User: The target is a putative bacterial endonuclease.

Target sequence: MFTVYVLHCPSYNKIYIGFTSDLESRLKSHNIFASKGWTIKFRPWVLIYTEEYTSKAEAMKREKNFKGAKGRAEIWNMIKLRKDN

Starting antibody Fv, with heavy (HC) and light (LC) chains each numbered sequentially: VH: QVQLLESGGKLVKPGGSLRLSCAASGFTLRRYYMIWIRQAPGKGLEWISYIYPYSDYAIYADSLMGRFTISRDNAKNSLYLQMNSLRTEDTAVYYCARGLAPQSIPRLIGGYYDHWGQGTLVTVSS VL: DIVMTQSPLSLPVTPGEPASISCRSSQSFVPLFGHYGLEWYLQKPGQSPQLLIYLASKRASGVPDRFSGSGSGTDFTLKISRVEAEDAGVYYCMQSLKNPDTFGGGTKVEIK

The predicted pose of the binder on its target:
């Protein structure tokens, strides 16, 4: 099972789109355990959206599509509609 | 079988504090948005707060921010609502509800509430 | 906040007859990921609310097919094709498009 996921950083108003076979472990990496990479700069991250696939190839294709202009616009529209504290 | 059971509702004086509990069974609570909703006697439904899956991050109704705190204990598979500085207008039946899950498509933030507890009555009166 | 306005407030219905409940929003819904964030709940006497319809038109698990939801923009409708005695209670619409989630005022369906 593969998860395409979207993270939001409320403090810096950033998004991250990825996919993984182990969502909980990947979220801990983004928020806690990773020592390198872009996402450590903007902790903490919250999970705002997921889609699940049985195929890695389908998840990778969806992630790539989701990172395009239309996909990012839809994510930002969702964030804009939700009220942050 | 998915079940939610609220507890802790009682009579409290204005200015007092109270913690409500919601025990979840039949699912892993940390994987879902979890929500508190209330219903004043004879009135409609009012959203209070939700907490993000896999996180302590939470969103509150503006009028209640600072007085109420939502939290979860993943080891006990339980949701909590800490209520401080209670007012008579906080008198209501308080429900916990289960929101969106990773397996549900499409997914919206907060989303629809597919399971509700039975509710617990909080009365704030002199 | 998005205001959800339901009509009618009270709906007496003869068993076997159709019923229709309207929910109107103060803001036009934009679909997110192809869906409208509009739900219907039923609260039977003495019970907690239960989900009937999600994403404007999808029936929740175990909900009979006599219940159907439709609508777009600002106008949404719940229809019961043939009301049964067990359908009595208060029906609430809810928007889940924009924080805070807000409910309509309710429509009390009474069986005559």
């Amino acid at each position: 099972m593969f998860t395409v996921y979207v993270l939001h950083c409320p403090s810096y108003n950033k998004i991250y789109i990825g996919f993984t076979s182990d969502l909980e472990s990947r979220l801990k990496s983004h928020n806690i355990f990773a020592s390198k990479g872009w996402t450590i700069k903007f902790r903490p991250w919250v999970l705002i959206y997921t889609e699940e696939y049985t195929s890695k190839a389908e998840a990778m294709k969806r992630e790539k599509n989701f990172k395009g202009a239309k996909g990012r616009a839809e994510i930002w529209n969702m964030i804009k509609l939700r009220k942050d504290n | 079988q998915v079940q939610l059971l609220e507890s802790g509702g009682k009579l409290v004086k204005p200015g007092g504090s109270l913690r409500l509990s919601c025990a979840a069974s039949g699912f892993t609570l940390r994987r879902y948005y979890m929500i508190w909703i209330r219903q004043a006697p004879g009135k409609g439904l009012e959203w209070i707060s939700y907490i993000y899956p896999y996180s302590d991050y939470a969103i509150y109704a503006d009028s209640l921010m600072g007085r109420f705190t939502i939290s979860r204990d993943n080891a006990k598979n339980s949701l909590y609502l800490q209520m401080n500085s209670l007012r008579t207008e906080d008198t209501a039946v308080y429900y916990c509800a289960r929101g969106l899950a990773p397996q549900s498509i499409p997914r919206l933030i907060g989303g629809y509430y597919d399971h509700w507890g039975q509710g617990t009555l909080v009365t704030v009166s002199s | 906040d998005i205001v959800m306005t339901q009509s009618p407030l009270s709906l007496p219905v003869t068993p076997g007859e159709p019923a229709s409940i309207s929910c109107r929003s103060s803001q036009s819904f934009v679909p997110l990921f192809g869906h409208y964030g509009l739900e219907w709940y039923l609260q039977k006497p003495g019970q907690s609310p239960q989900l009937l319809i999600y994403l404007a038109s999808k029936r929740a698990s175990g909900v009979p097919d006599r219940f159907s939801g439709s609508g777009s923009g600002t106008d949404f409708t719940l229809k019961i094709s043939r009301v049964e005695a067990e359908d009595a209670g208060v029906y609430y619409c809810m928007q889940s498009l924009k924080n805070p989630d807000t409910f309509g005022g309710g429509t009390k369906v009474e069986i005559k």

Model: All structures and binding outcomes here are predicted by computation, not measured.

User: What does the replacement LC S96Y do in CDR-L3, where the serine's backbone hydrogen-bonds to target R82?

Model: This candidate ties with the start in silico and is not kept. Tyrosine preserves the bond, probably because it needs only the backbone. Contacts gained elsewhere bring no net benefit.

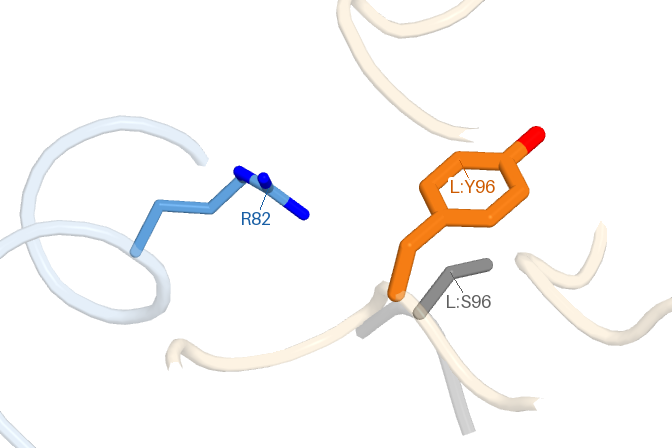
LC S96Y beside target R82, with the old side chain gray, the new one orange and target residues blue. The close-ups each come from a single predicted structure, whose polar contacts are dashed; a bond that most other predictions lack is treated as absent in the text.

User: How about HC G110Q with LC L32A? G110 grazes target R82, while L32 rests against target M78 and L81.

Model: The pair underperforms in silico and yields no reliable binding pose. Alanine may cover too little of that hydrophobic helix surface, or glutamine may crowd the CDR-H3 loop.

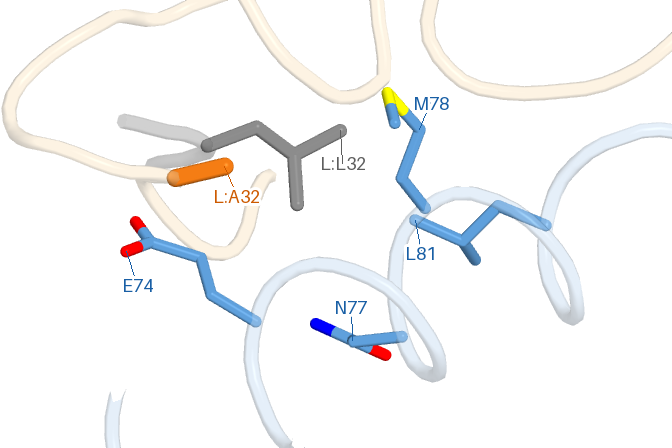
LC L32A, overlaid on the earlier design's pose, with target E74, N77, M78 and L81.

User: And HC Y33F with HC L108G? Y33 hydrogen-bonds to the backbone of target L47, and L108 has no lasting contact.

Model: Together they outperform the start in silico, giving the best design so far. F33 only brushes target L47 and I48, and G108 brushes Y49. HC R107 gains a backbone hydrogen bond to target Y49, while HC P102 loses one to T50. Glycine may let CDR-H3 resettle, but neither replacement can be credited alone.

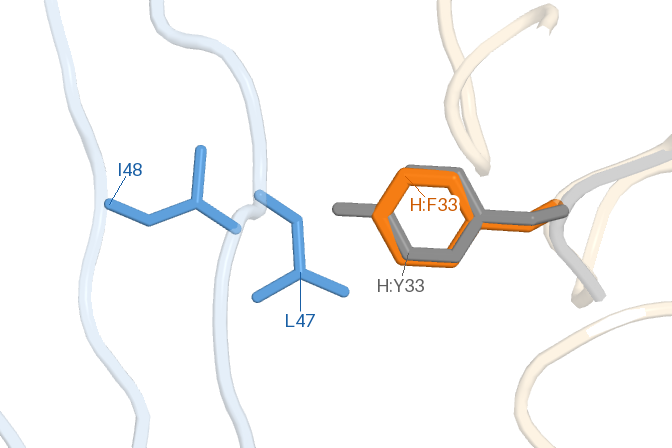
HC Y33F beside target L47 and I48.

User: Building on that, what about HC Y54N? This CDR-H2 tyrosine lies against target E24, L27 and L47.

Model: It underperforms badly in silico, and no dependable pose emerges. A small, polar asparagine probably cannot span the target's helix and strand as the ring does.

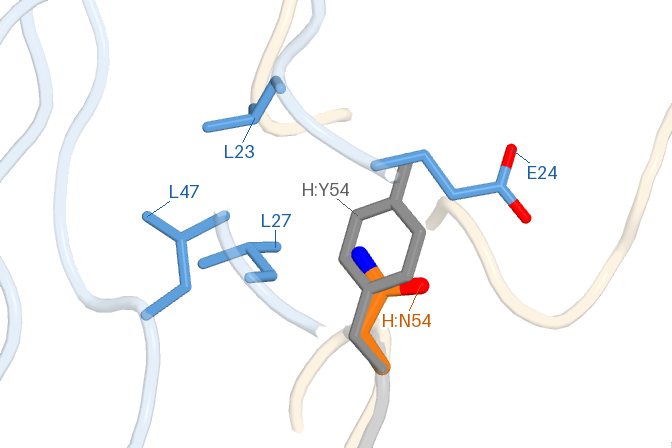
HC Y54N with target L23, E24, L27 and L47.

User: HC L100, in CDR-H3, only skims target T50. How does L100F fare?

Model: It runs level with the best design so far in silico and is set aside. The ring finds no steady partner, and new packing by neighboring residues may be offset by HC R107 losing its bond to target Y49.

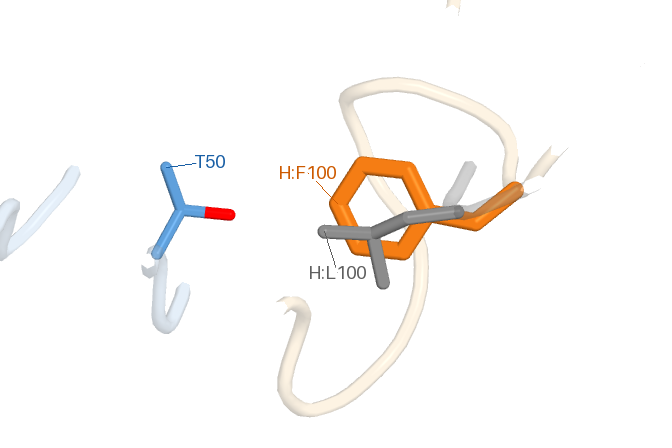
HC L100F near target T50.

User: What happens with HC Y57G, where the CDR-H2 tyrosine covers target P10 and V46?

Model: The candidate underperforms in silico. Glycine makes no lasting contact, and HC R107's bond to target Y49 disappears. Uncovering those two nonpolar residues is the likely cost.

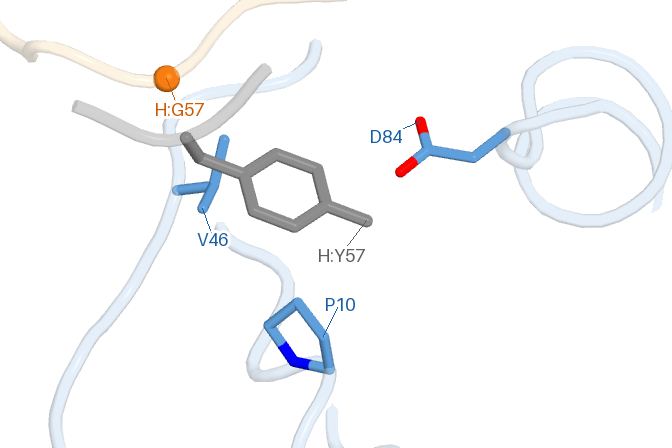
HC Y57G with target P10, V46 and D84.

User: LC D101, in CDR-L3, forms a salt bridge with target R82. What does D101F do?

Model: It outperforms the best design so far in silico and takes its place. Phenylalanine packs against R82, and HC P102 and Q103 gain contacts along the target's strand, although HC Y50 and R107 lose hydrogen bonds. Arginine's flat, charged head can pair well with an aromatic ring, which may outweigh the lost bridge.

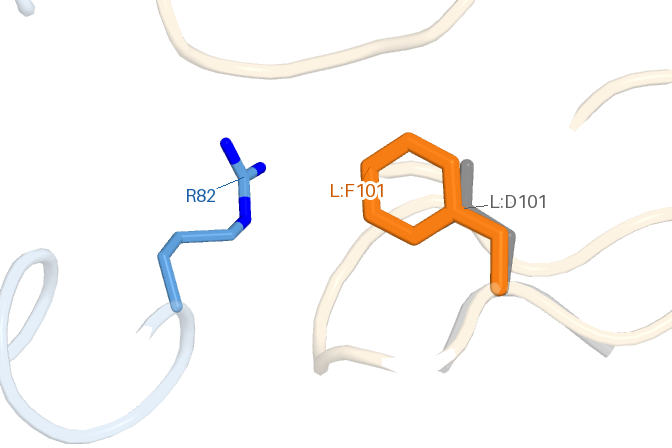
LC D101F beside target R82.

User: Next comes HC Y52N with HC I109P. Y52 sits on target V46 and I48, while I109 touches target Y49 and bonds to R82 through its backbone.

Model: In silico, this underperforms by a wide margin. N52 keeps V46 and hydrogen-bonds to the backbone of target L47, but gives up I48. P109 keeps the R82 bond and packs there, leaving Y49. Either loss of hydrophobic contact could be responsible.

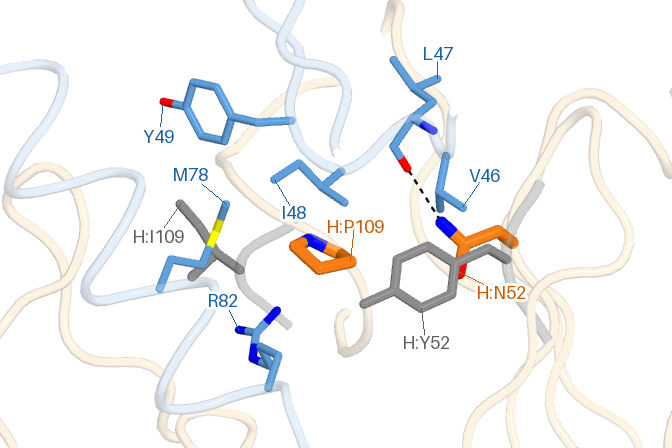
HC Y52N and I109P with target V46, L47, I48, Y49, M78 and R82.

User: What about HC R30K with HC Y52M? R30, in CDR-H1, forms a salt bridge with target E24 near the like-charged K28, and Y52 covers V46 and I48.

Model: The combination underperforms in silico. Lysine reproduces both charge interactions, whereas methionine holds only V46. That makes the lost I48 contact the likelier cause.

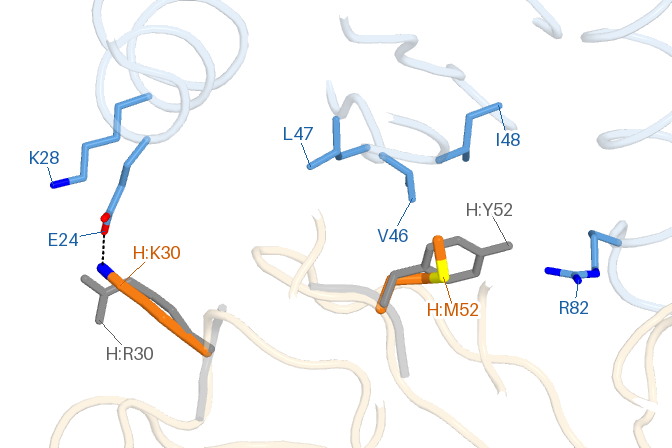
HC Y52M and R30K with target E24, K28, V46, L47, I48 and R82.

User: And HC Y54Q with LC F101Y? Y54 contacts target E24, L27 and L47, and F101 leans on target R82.

Model: This candidate heavily underperforms in silico, with no trustworthy pose. Glutamine may fall short as asparagine does at HC 54, though the added hydroxyl at LC 101 could contribute.

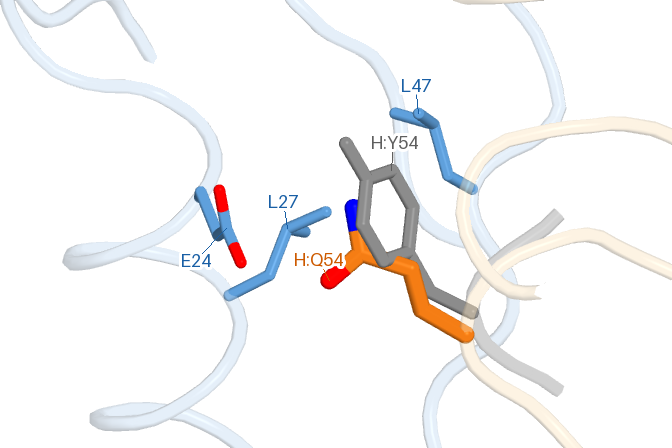
HC Y54Q with target E24, L27 and L47.

User: Suppose LC F101Y, at that same R82 contact, comes with HC R31S, whose arginine forms a salt bridge with target E24?

Model: They underperform sharply in silico. Serine loses E24, and Y101 hardly reaches R82. LC S96 and L97 lose their backbone bonds to R82, and LC L32 leaves target L81. The hydroxyl may unsettle this site, but the missing bridge could matter too.

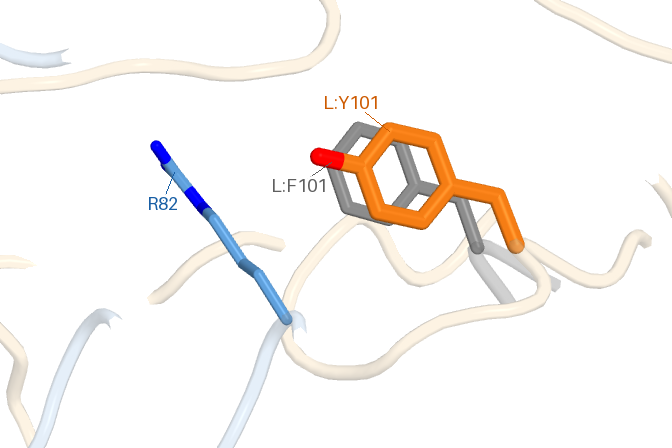
LC F101Y near target R82.

User: How does HC R31Y do with HC S55D? R31 pairs with target E24, and S55 grazes target V46.

Model: The result is a large underperformance in silico. Y31 packs and hydrogen-bonds with E24 but offers no positive charge, while D55 presses a negative charge against nonpolar V46. Either could be costly.

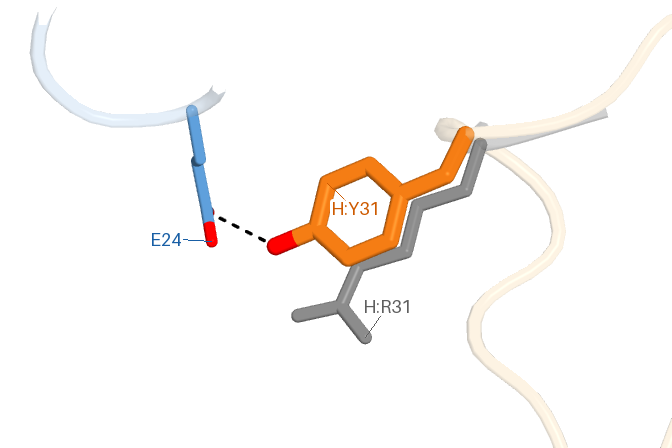
HC R31Y beside target E24.

User: What of LC L32H with LC F101Q? L32 meets target M78 and L81, and F101 meets R82.

Model: In silico, the pair greatly underperforms. Histidine keeps both contacts and adds target N77, but glutamine has no steady partner, and LC S96 loses its bond to R82. Losing the ring is a plausible cause, though histidine may also be too polar for its patch.

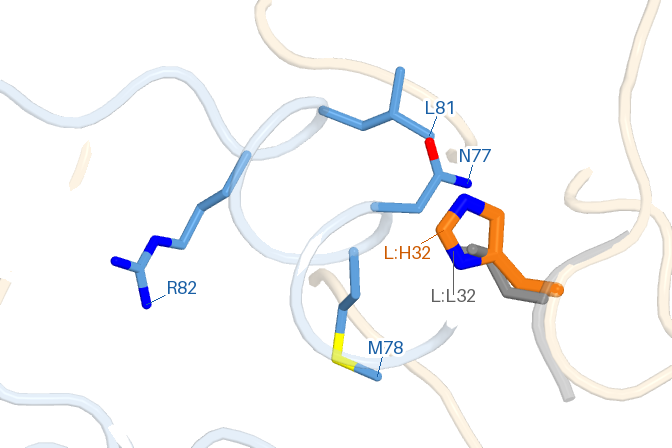
LC L32H with target N77, M78, L81 and R82.

User: What does HC R30S do alone, given the arginine's bridge to target E24 and closeness to K28?

Model: It matches the best design so far in silico and is not adopted. Serine has no lasting target contact, so losing the attraction to E24 may be balanced by relieving repulsion from K28.

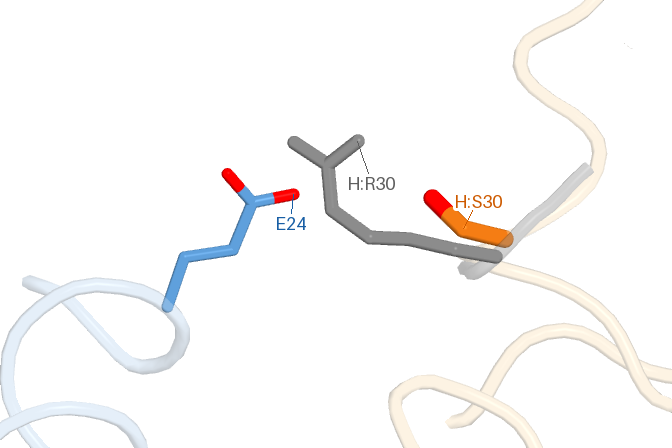
HC R30S near target E24.

User: And HC R30L with HC Y52W, again replacing the bridge to target E24 and the ring on V46 and I48?

Model: This one underperforms severely in silico. Leucine just brushes target K28, and tryptophan retains V46 but not I48. HC I109 also loses its hold on target Y49 and R82. Since position 30 tolerates serine, the bulky tryptophan is the stronger suspect.

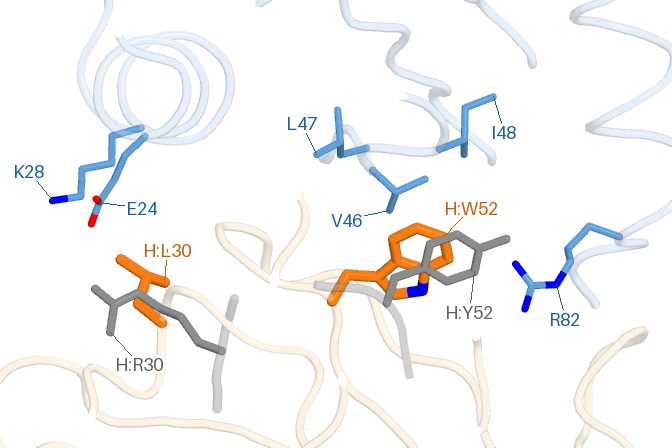
HC Y52W and R30L with target E24, K28, V46, L47, I48 and R82.

User: HC L100 now has no steady target contact. What does L100G do?

Model: It outperforms the best design so far in silico and is kept. Glycine makes no steady contact either, and HC P102 loses its backbone bond to target T50. An unfavorable pairing of HC D62 with target D84 also disappears. The contacts offer no clear explanation, though CDR-H3 may benefit from extra freedom.

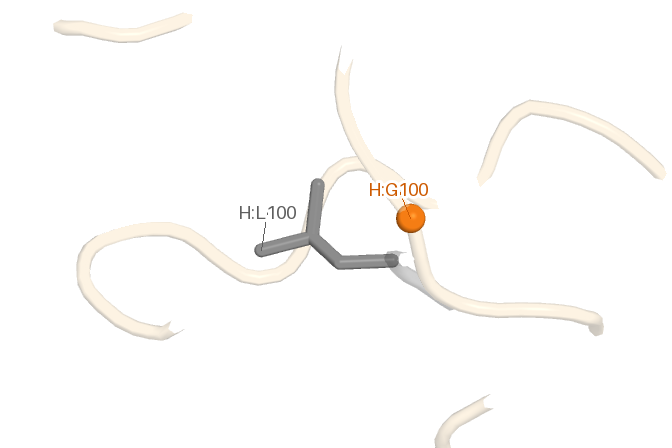
HC L100G, with no target residue close enough to draw.

User: Which design is best overall?

Model: The one carrying HC Y33F, L100G and L108G with LC D101F. It far outperforms the start in silico, with a confidently predicted interface.

Its sequence: VH: QVQLLESGGKLVKPGGSLRLSCAASGFTLRRYFMIWIRQAPGKGLEWISYIYPYSDYAIYADSLMGRFTISRDNAKNSLYLQMNSLRTEDTAVYYCARGGAPQSIPRGIGGYYDHWGQGTLVTVSS VL: DIVMTQSPLSLPVTPGEPASISCRSSQSFVPLFGHYGLEWYLQKPGQSPQLLIYLASKRASGVPDRFSGSGSGTDFTLKISRVEAEDAGVYYCMQSLKNPFTFGGGTKVEIK

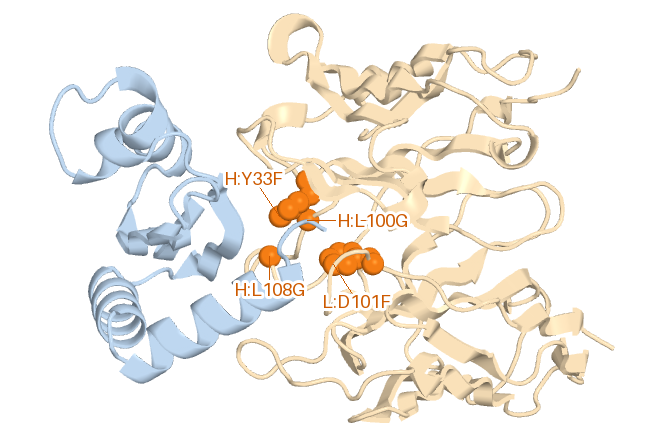
The final complex, with the target pale blue, the binder pale orange and side chains that differ from the start as orange spheres.

User: What does this target want from a binder?

Model: The predictions favor aromatic cover for its nonpolar patches: HC Y54 over target L27 and L47, HC Y57 over P10 and V46, and probably HC Y52 over V46 and I48. At target R82, they prefer phenylalanine to aspartate at LC 101, alongside backbone hydrogen bonds from both CDR3 loops.

In the final model, hydrophobic LC L32, F33 and L97 line the helix running through target E74, M78 and L81, though none is varied alone. A positive charge facing target E24 looks useful at HC 31, on evidence from paired replacements, but dispensable at HC 30. Glycine is favored at HC 100, and at HC 108 when accompanied by HC F33.

The predictions argue against small or polar substitutes at HC 54 and against stripping the ring from HC 57. More tentatively, they discourage replacing HC Y52 or putting tyrosine or glutamine at LC 101.